Design review: a nanobody against the McjB C-terminal domain-containing protein

The target is the microcin J25-processing protein McjB C-terminal domain-containing protein from Pseudomonadota, and the sequence shown may be one domain of it. The binder is a nanobody, numbered here sequentially along its chain rather than by an antibody scheme.

Target sequence: MPVSDHMRIEQLEQIASKFRRAIEMVPESSRPVSFEYFPNGSCGDSSLLLGAHFVDLEIAGFEYISGERGCQSEGTWTSHAWLERNGCVIDITADQFSDAPSPVIVADPSPWHYQFERNGAKPSDFRMWNGMGVDFLKPMYSAIKEILEEQSGGMSS

Starting binder sequence: DVQLVESGGGLVQAGGSLRLSCAASGFTFSSYNMYWGRQAPGKGREWVSGILGKSDKKAYASSVKGRFTISRDNAKNTLYLQMNNLKPEDTALYYCVKEKGSFGGLFGFLDDDVYWGQGTQVTVSS

Computed backbone of the complex, before any changes:
Amino acid sequence: MPVSDHMRIEQLEQIASKFRRAIEMVPESSRPVSFEYFPNGSCGDSSLLLGAHFVDLEIAGFEYISGERGCQSEGTWTSHAWLERNGCVIDITADQFSDAPSPVIVADPSPWHYQFERNGAKPSDFRMWNGMGVDFLKPMYSAIKEILEEQSGGMSS
Amino acid sequence: DVQLVESGGGLVQAGGSLRLSCAASGFTFSSYNMYWGRQAPGKGREWVSGILGKSDKKAYASSVKGRFTISRDNAKNTLYLQMNNLKPEDTALYYCVKEKGSFGGLFGFLDDDVYWGQGTQVTVSS
Repeated sequence: MPVSDHMRIEQLEQIASKFRRAIEMVPESSRPVSFEYFPNGSCGDSSLLLGAHFVDLEIAGFEYISGERGCQSEGTWTSHAWLERNGCVIDITADQFSDAPSPVIVADPSPWHYQFERNGAKPSDFRMWNGMGVDFLKPMYSAIKEILEEQSGGMSS
Repeated sequence: DVQLVESGGGLVQAGGSLRLSCAASGFTFSSYNMYWGRQAPGKGREWVSGILGKSDKKAYASSVKGRFTISRDNAKNTLYLQMNNLKPEDTALYYCVKEKGSFGGLFGFLDDDVYWGQGTQVTVSS
């Protein structure tokens, strides 16, 4: 693995972990319903919010990936979503699964994600999506950005 | 083959109630998030309510919160929308909506990523 890719993984992990902490700090009264019991039920929306953040930081190339694992006839079927760029996985909601190695996974590669049968890649930035609920994410994103800005203004990281 | 068949629409006076049903087939119903959408005459489609497959969490557009209740019966593969205290502005074609893939927790759609039913008409007279 090239040294520049290794250095970017450490930086990406710091960004992703900080973003996850900011989600956790948004007051419950300000959260969309998918975030009431974060990380449960929020993997797609969380990934799209993080994707917008990467675009705003000029970190290009990440896509929204979703996938499925398990067997419906055995009651083990489930789905998940995360960000990926050229094999580099960023997942900030992995701890909704008891078998995940950590709550936040930033890895290239991530063997844990091999379990999922992937759907086609989609734009990572929620602002590029259409549909009924995209505007629901705008206030959540603004709240997260305010928290991140307060933390940057108060402490150098 | 995914099929979504809405029923229960009709003409009702303001203040009245209706219960919409969506009979679903061709997929494991309990595994997927399901939604109700609507389209008023001359307007775009809008999200009305959703219910998550994994957690049974419910969401409502602000215009219907407190008046509409989404529910599902996984044993009957049926999605419901109970609509109370109906207003003329609720007049629309109401659609049952299913994700094509299991994306989990999404409130947004790409146009290619959902199935829409044929719709059932709700008309609220003043």

Every structure described here was modelled, and every verdict on binding was computed from a predicted interface; nothing was measured.

The first candidate carried K54Q, in the second CDR loop. In the starting design, the side chain of Lys54 hydrogen-bonded to the target's Thr78 and to the backbone of its Ser79. In the model, K54Q rendered the binder about as sticky toward the target as before, so the parent sequence stayed as it was. Gln54 lay against the target's Trp77 instead, and the binder's Phe103 gained packing against Trp129. A plausible reading is that the new packing roughly offset the lost hydrogen bonds, since glutamine is still polar but carries no charge.

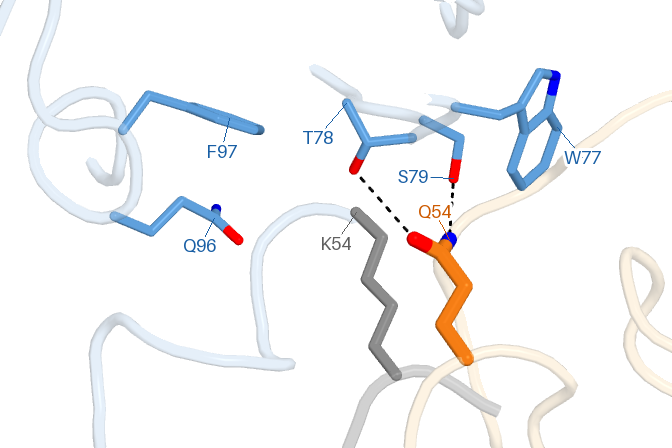
Close-up of K54Q near the target's Trp77, Thr78 and Ser79, with the old side chain in gray, the new one in orange and the target's residues in blue. In every panel, a dashed line is a polar contact in that particular model; the text follows the consensus of the predictions, so the two can differ.

The next candidate paired T28N in the first CDR loop with D113L near the end of the third. Thr28 had hydrogen-bonded to and packed against the target's Gln72, while Asp113 had formed a salt bridge with Lys122. Against the target, the T28N, D113L variant was predicted to perform worse than the parent sequence, which was kept. The model did not settle on a reliable placement, so no new contacts can be read from it. Leucine has no charge with which to answer Lys122, which may have contributed, but the pair does not show which substitution did the harm.

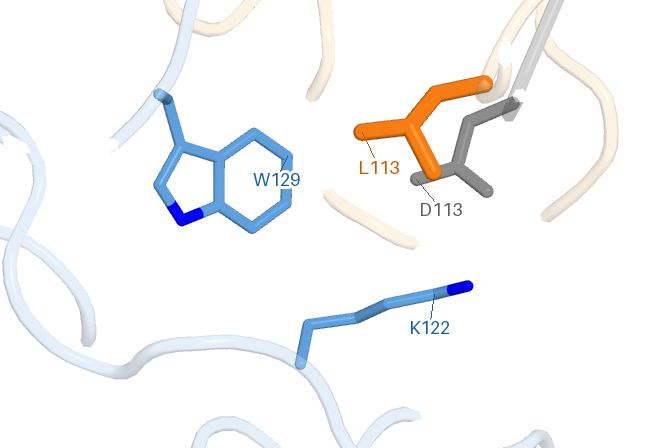
Close-up of D113L, laid onto the earlier design's pose, with the target's Lys122 and Trp129.

Two positions in the third CDR loop then changed together: G101E and L110N. Gly101 had made only marginal contact with the target's Glu68, and Leu110 had packed against Lys122 and Trp129. Carrying G101E and L110N, the binder was, in relation to the parent sequence, improved in predicted binding, and both substitutions were carried forward. Glu101 packed against the target's Asn119 and formed a salt bridge with Lys122. Asn110 kept to Trp129, also met Asn130, and its side chain hydrogen-bonded to the backbone of Asn130. The binder shifted in its modelled pose: Trp47 reached Phe136, Ser102 hydrogen-bonded to Ser79, and Gly104 paired by backbone with Cys43, while backbone pairings of Phe107 with Gly133 and Phe109 with Asn130 were lost. The added charge pairing probably helped, though the two substitutions were not separated.

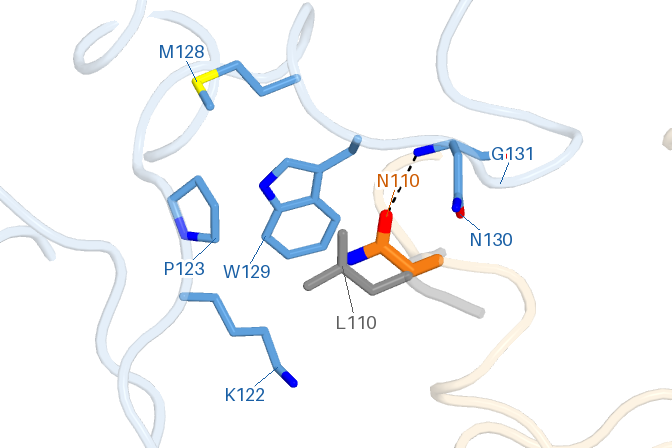
Close-up of L110N with the target's Lys122, Trp129 and Asn130 among the residues drawn.

Four substitutions followed in the same loop: E101S, S102F, L106A and F107D. In the parent sequence, Glu101 held Lys122, Ser102 packed against Trp77 and hydrogen-bonded to Ser79, and the backbone of Leu106 hydrogen-bonded to Asp45. Phe107 packed among the target's Pro32, Asp45, Phe136 and Leu137, with backbone hydrogen bonds to Asp45 and Val134. The model rendered the binder with these four changes far less sticky toward the target, and the parent sequence was retained. No dependable pose emerged to show new contacts. Putting a charged aspartate where Phe107 had met largely nonpolar residues is a likely part of the trouble, but four simultaneous changes cannot be ranked.

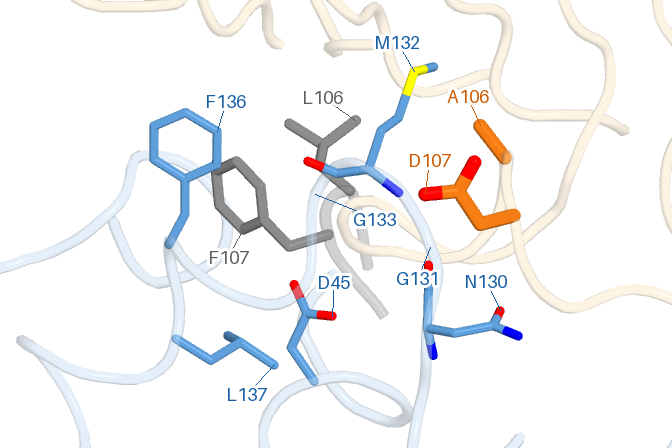
Close-up of F107D and L106A, laid onto the earlier design's pose, with the target's Asp45, Gly133, Phe136 and Leu137 among the residues drawn.

The next candidate combined Y32S in the first CDR loop with L52H in the second. Tyr32 had packed against the target's Trp77; Leu52 had no lasting contact with the target. Against the target, the Y32S, L52H variant was predicted to perform worse than the parent sequence, which remained in place. Ser32 made no lasting contact, His52 only grazed Gly41, and the binder's Thr28 lost its hydrogen bond to Gln72. The loss of an aromatic ring beside Trp77 is a reasonable explanation, although the contribution of L52H was not isolated.

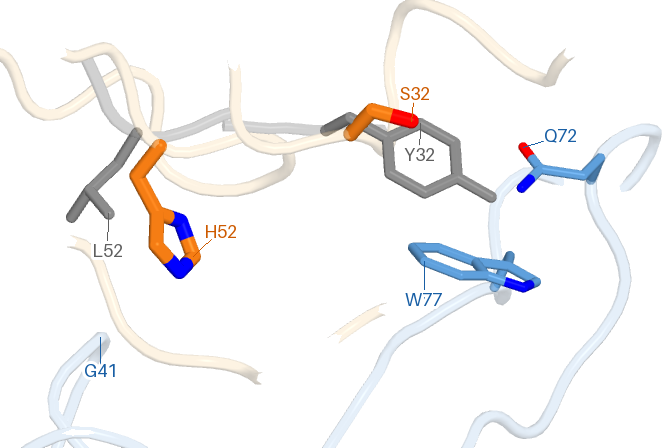
Close-up of L52H and Y32S with the target's Gly41, Gln72 and Trp77.

Y32S was then tested with E101G, G105F and N110L. The parent's Tyr32 met Trp77, Glu101 paired with Lys122, Gly105 sat lightly near Ser34, Gly41, Gly44 and Asp45, and Asn110 engaged Trp129 and Asn130. Carrying these four substitutions, the binder was, in relation to the parent sequence, severely impaired in predicted binding, and none was kept. The pose shifted. Phe105 packed against Val33, Ser34 and Phe136, and Leu110 against Lys122 and Trp129, but Ser32 made no lasting contact and Gly101 only brushed Trp77 and Ser79. Thr28 and Ser31 also lost their contacts with Gln72 and Trp77. The new nonpolar packing evidently did not compensate; losing the charge of Glu101 may have mattered, but the group hides individual effects.

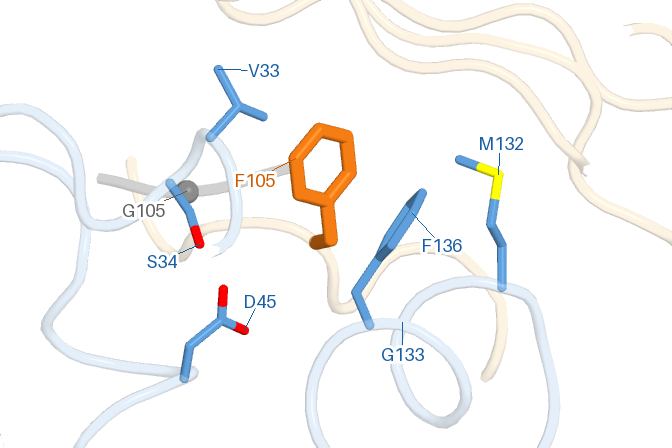
Close-up of G105F, with the old binder laid onto the new pose, near the target's Val33, Ser34 and Phe136.

Another group of four spanned two loops: K57M and K58Y in the second CDR, and G105K and F107W in the third. Lys57 had packed against the target's Tyr37, Lys58 had sat at the edge of Val33, Gly105 had touched its neighbors lightly, and Phe107 had occupied the Phe136 and Leu137 region. In the model, this combination rendered the binder far less sticky toward the target, and the parent sequence stood. With no trustworthy pose, the replacement contacts are unknown. Extra bulk at 105 and 107 may have been hard to accommodate, but the result does not condemn tryptophan at 107 by itself.

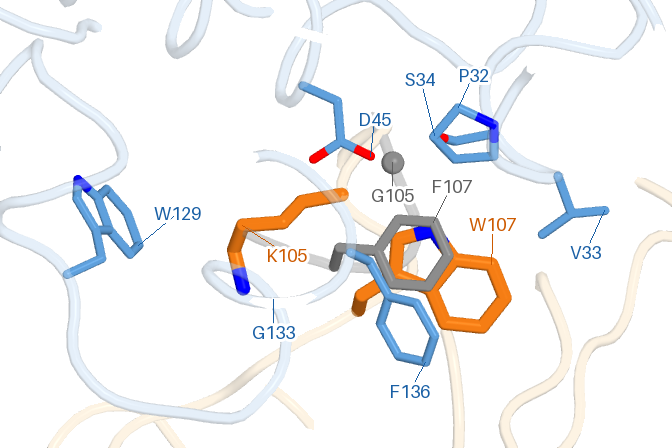
Close-up of F107W and G105K with the target's Val33, Asp45, Trp129 and Phe136 among the residues drawn.

F107D returned in a smaller combination, with N110P. Phe107 still packed against Pro32, Asp45, Phe136 and Leu137 in the parent sequence, and the side chain of Asn110 hydrogen-bonded to the backbone of the target's Asn130. Against the target, the F107D, N110P variant was predicted to perform far worse than the parent sequence, so neither change was adopted. The model again gave no reliable new contacts. Aspartate's charge suits a nonpolar setting poorly, and proline lacks the polar side chain of asparagine; either could have contributed.

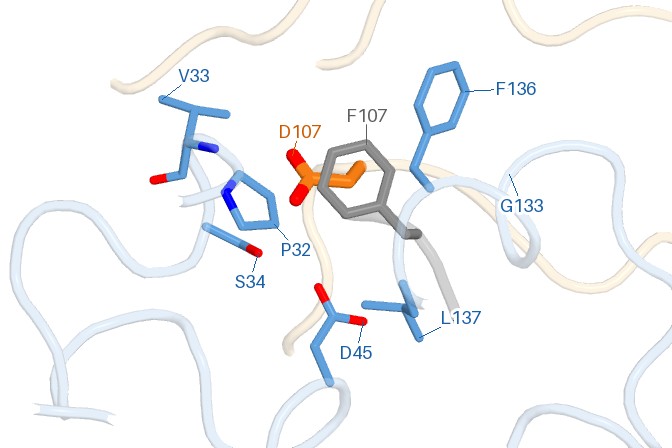
Close-up of F107D, laid onto the earlier design's pose, with the target's Pro32, Asp45, Phe136 and Leu137 among the residues drawn.

The next candidate made one substitution, G105S, in the third CDR loop. Gly105 had lain lightly beside the target's Ser34, Gly41, Gly44 and Asp45. Carrying G105S, the binder was, in relation to the parent sequence, essentially unchanged in predicted binding, and glycine was retained for the time being. Ser105 packed against Gly44 and its side chain hydrogen-bonded to Asp45, while Leu106 gained packing against Ser34. Backbone hydrogen bonds from Gly104 to Cys43, and from Leu106 and Gly108 to Asp45, were lost. The small polar side chain seems to have fitted, with its gains perhaps balanced by those losses.

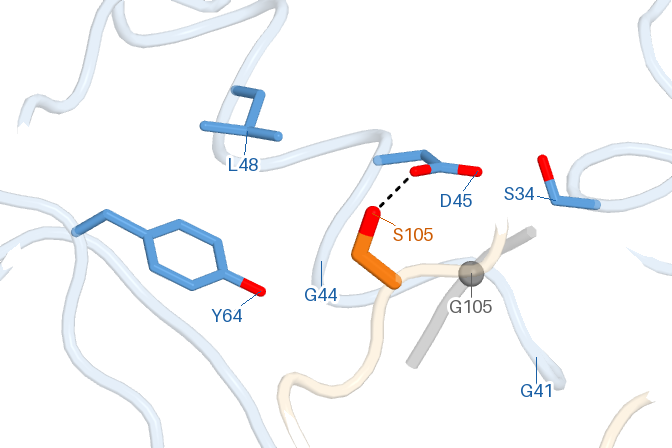
Close-up of G105S with the target's Ser34, Gly41, Gly44 and Asp45 among the residues drawn.

Four scattered substitutions came next: T28Q, L52R, S102T and G104F. Thr28 had engaged Gln72, Leu52 had made no lasting contact, Ser102 had met Trp77 and Ser79, and Gly104 had paired by backbone with the target's Ser42, Cys43 and Gly44. The model rendered the binder with this set far less sticky toward the target, and the parent sequence was kept. No firm pose was available for the new side chains. A bulky phenylalanine in place of Gly104 could have disturbed the close backbone pairing, though the other three changes remain possible causes.

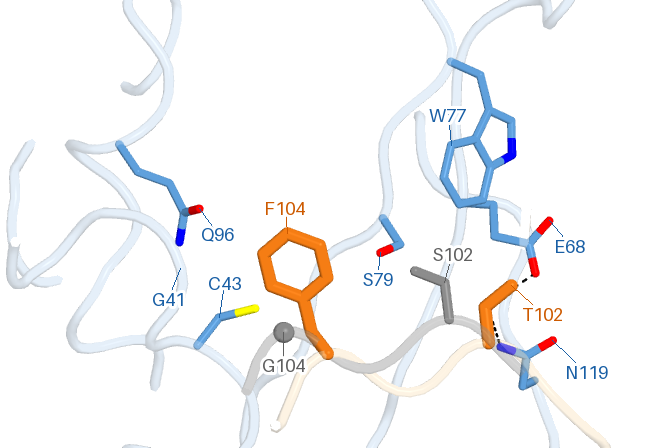
Close-up of G104F and S102T with the target's Cys43, Trp77 and Ser79 among the residues drawn.

F107K tested position 107 alone. As before, Phe107 packed against the target's Pro32, Asp45, Phe136 and Leu137 and made backbone hydrogen bonds to Asp45 and Val134. Against the target, the F107K variant was predicted to perform far worse than the parent sequence, which was left unchanged. No reliable contacts could be assigned to Lys107. Because nothing else changed, the loss belongs to this substitution, and a likely reason is that a charged chain replaced a nonpolar aromatic one beside Phe136 and Leu137. The nearby Asp45 evidently did not make up for it.

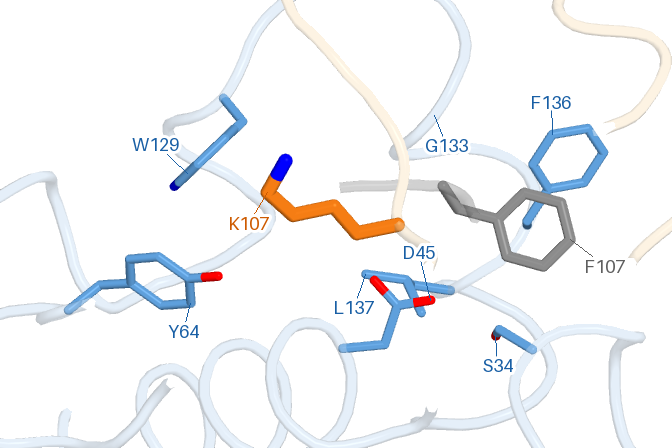
Close-up of F107K with the target's Asp45, Phe136 and Leu137 among the residues drawn.

F107R then put a different positively charged residue at the same position, again alone and against the same Phe107 contacts. Carrying F107R, the binder was, in relation to the parent sequence, severely impaired in predicted binding, and phenylalanine stayed. The modelled placement was too uncertain to describe Arg107's contacts. The same inference applies as for lysine: a positive charge appears ill suited to this largely nonpolar site.

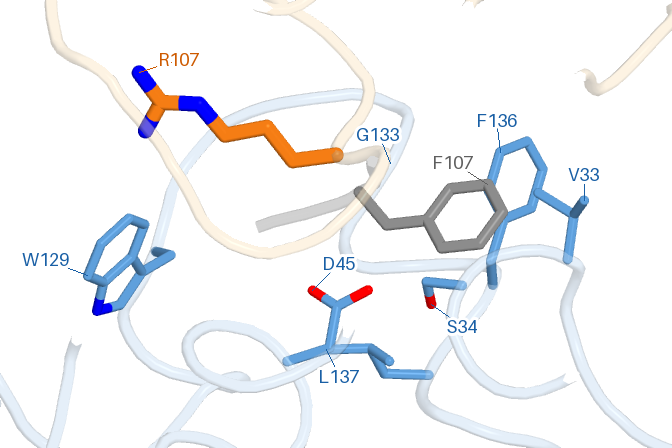
Close-up of F107R with the target's Val33, Asp45, Phe136 and Leu137 among the residues drawn.

The next candidate joined S31N in the first CDR loop, D56G in the second, and S102I and G105S in the third. Ser31 had packed against Trp77, Asp56 had made no lasting contact, Ser102 had met Trp77 and Ser79, and Gly105 had touched the target lightly. In the model, the four changes rendered the binder stickier toward the target, and all were carried forward. Asn31 added a hydrogen bond to Gln72 while still meeting Trp77. Ile102 packed against Glu68 and Trp77, with backbone hydrogen bonds to Ser66 and Asn119. Ser105 packed against Gly44 and hydrogen-bonded to Asp45; Gly56 touched nothing lasting. Isoleucine's larger nonpolar surface beside Trp77 may have helped. G105S had been neutral alone, but the remaining credit cannot be divided.

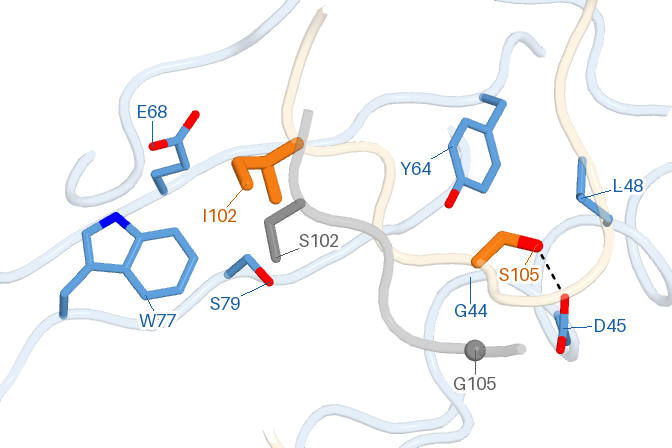
Close-up of S102I and G105S with the target's Gly44, Asp45, Glu68 and Trp77 among the residues drawn.

N110D was tried alone in the updated parent sequence, where Asn110 packed against the target's Trp129. Against the target, the N110D variant was predicted to perform far worse than the parent sequence, so asparagine was kept. Asp110 hydrogen-bonded to Asn130 but no longer packed against Trp129; Thr28 lost its packing against Gln72, and Phe107 its backbone hydrogen bond to Asp45. Asparagine and aspartate are nearly the same size, so the added negative charge is the likelier problem, although these contacts alone do not explain so large a drop.

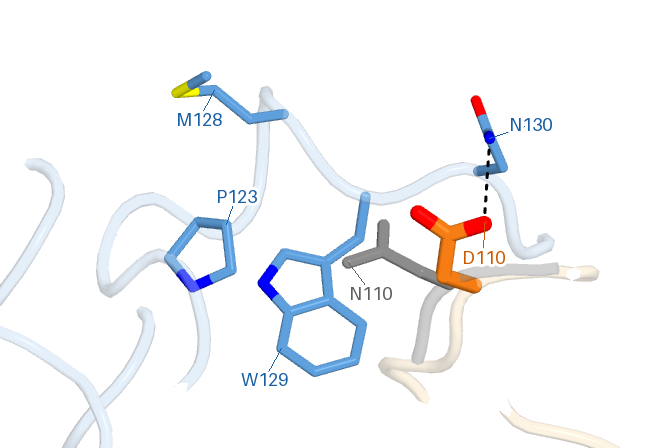
Close-up of N110D with the target's Trp129 and Asn130 among the residues drawn.

The next candidate combined F107M and D111S. Phe107 now packed against the target's Pro32, Asp45, Met132, Phe136 and Leu137, and Asp111 lay at the fringe of Asn130. Carrying F107M and D111S, the binder was, in relation to the parent sequence, severely impaired in predicted binding, and both were set aside. Met107 still packed against Asp45, Phe136 and Leu137 but lost Pro32 and Met132, along with some backbone hydrogen bonds. Ser111 stayed at the fringe, and Lys54 lost its contacts with Trp77. Methionine is nonpolar but has no ring, which suggests that the aromatic shape matters at 107, with D111S leaving some doubt.

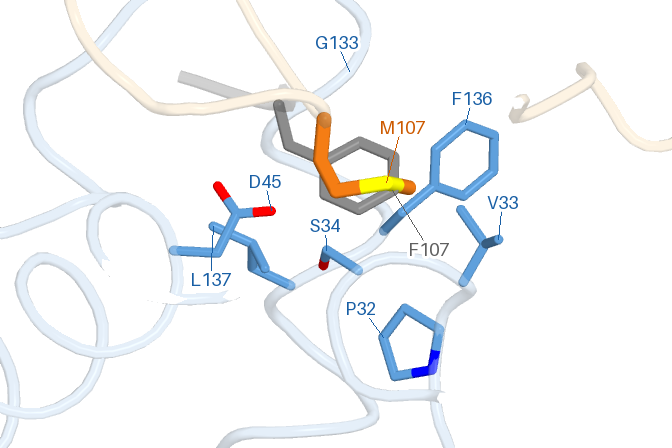
Close-up of F107M with the target's Pro32, Asp45, Phe136 and Leu137 among the residues drawn.

G108V changed one more position in the third CDR loop. Gly108 had rested lightly near the target's Asp45, Leu48 and Trp129. In the model, G108V rendered the binder stickier toward the target, and valine was carried forward. Val108 packed against Trp129, Gly133 and Leu137. Lys54 exchanged its contacts with Trp77 for a hydrogen bond to Thr78, and the side chain of Lys57 hydrogen-bonded to the backbones of Ser34 and Glu36, giving up its packing against Val33. The likely reason is that valine supplied nonpolar surface that glycine lacks.

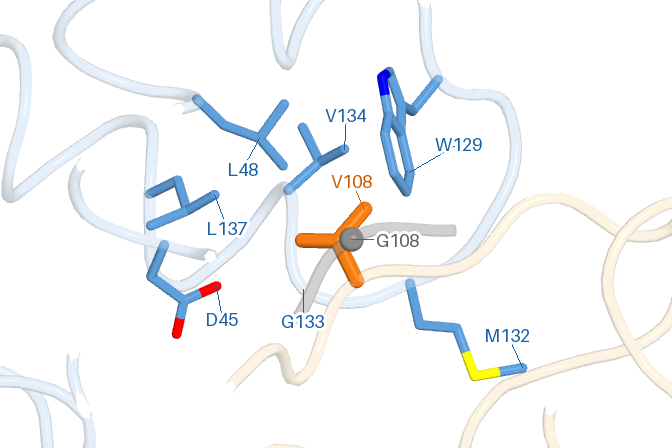
Close-up of G108V with the target's Trp129, Gly133 and Leu137 among the residues drawn.

That candidate was the overall best, and it was predicted to bind far better than the starting design. It carries S31N, D56G, G101E, S102I, G105S, G108V and L110N.

Final binder sequence: DVQLVESGGGLVQAGGSLRLSCAASGFTFSNYNMYWGRQAPGKGREWVSGILGKSGKKAYASSVKGRFTISRDNAKNTLYLQMNNLKPEDTALYYCVKEKEIFGSLFVFNDDDVYWGQGTQVTVSS

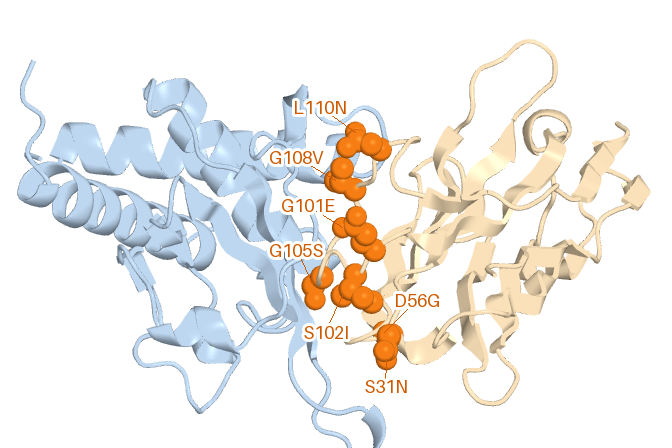
The whole final complex, with the target in pale blue, the binder in pale orange and the side chains that differ from the start shown as orange spheres.

For this target, the predictions favor a binder whose third CDR loop carries most of the interface. Position 107 is the clearest case: keep phenylalanine against Val33, Ser34 and Phe136. Lysine and arginine were each strongly unfavorable there alone, and aspartate, tryptophan and methionine all appeared in heavily weakened combinations. At 108, valine was favored over glycine, in keeping with the nonpolar surface of Trp129 and Leu137.

Position 110 favors a neutral, polar asparagine, which meets Trp129 and the backbone of Asn130. Aspartate was strongly unfavorable alone; leucine and proline fared poorly only in company, so the case against them is weaker. Near Lys122 and Asn119, the predictions favor acidic residues at 101 and 113, although neither was tested alone. Isoleucine at 102 suits the neighborhood of Trp77 and Glu68, with credit shared among the changes that arrived with it. Serine is tolerated at 105, while larger residues there appeared only in failing groups. Glycine at 104 is the cautious choice, since its one replacement also came in a group.

Around the edge, an aromatic residue at 32 and asparagine at 31 look sensible beside Trp77, again without isolated proof. Position 54 is more forgiving, accepting lysine or glutamine. Above all, the predictions advise against placing charge at 107 or a negative charge at 110, and against trading away several established contacts at once.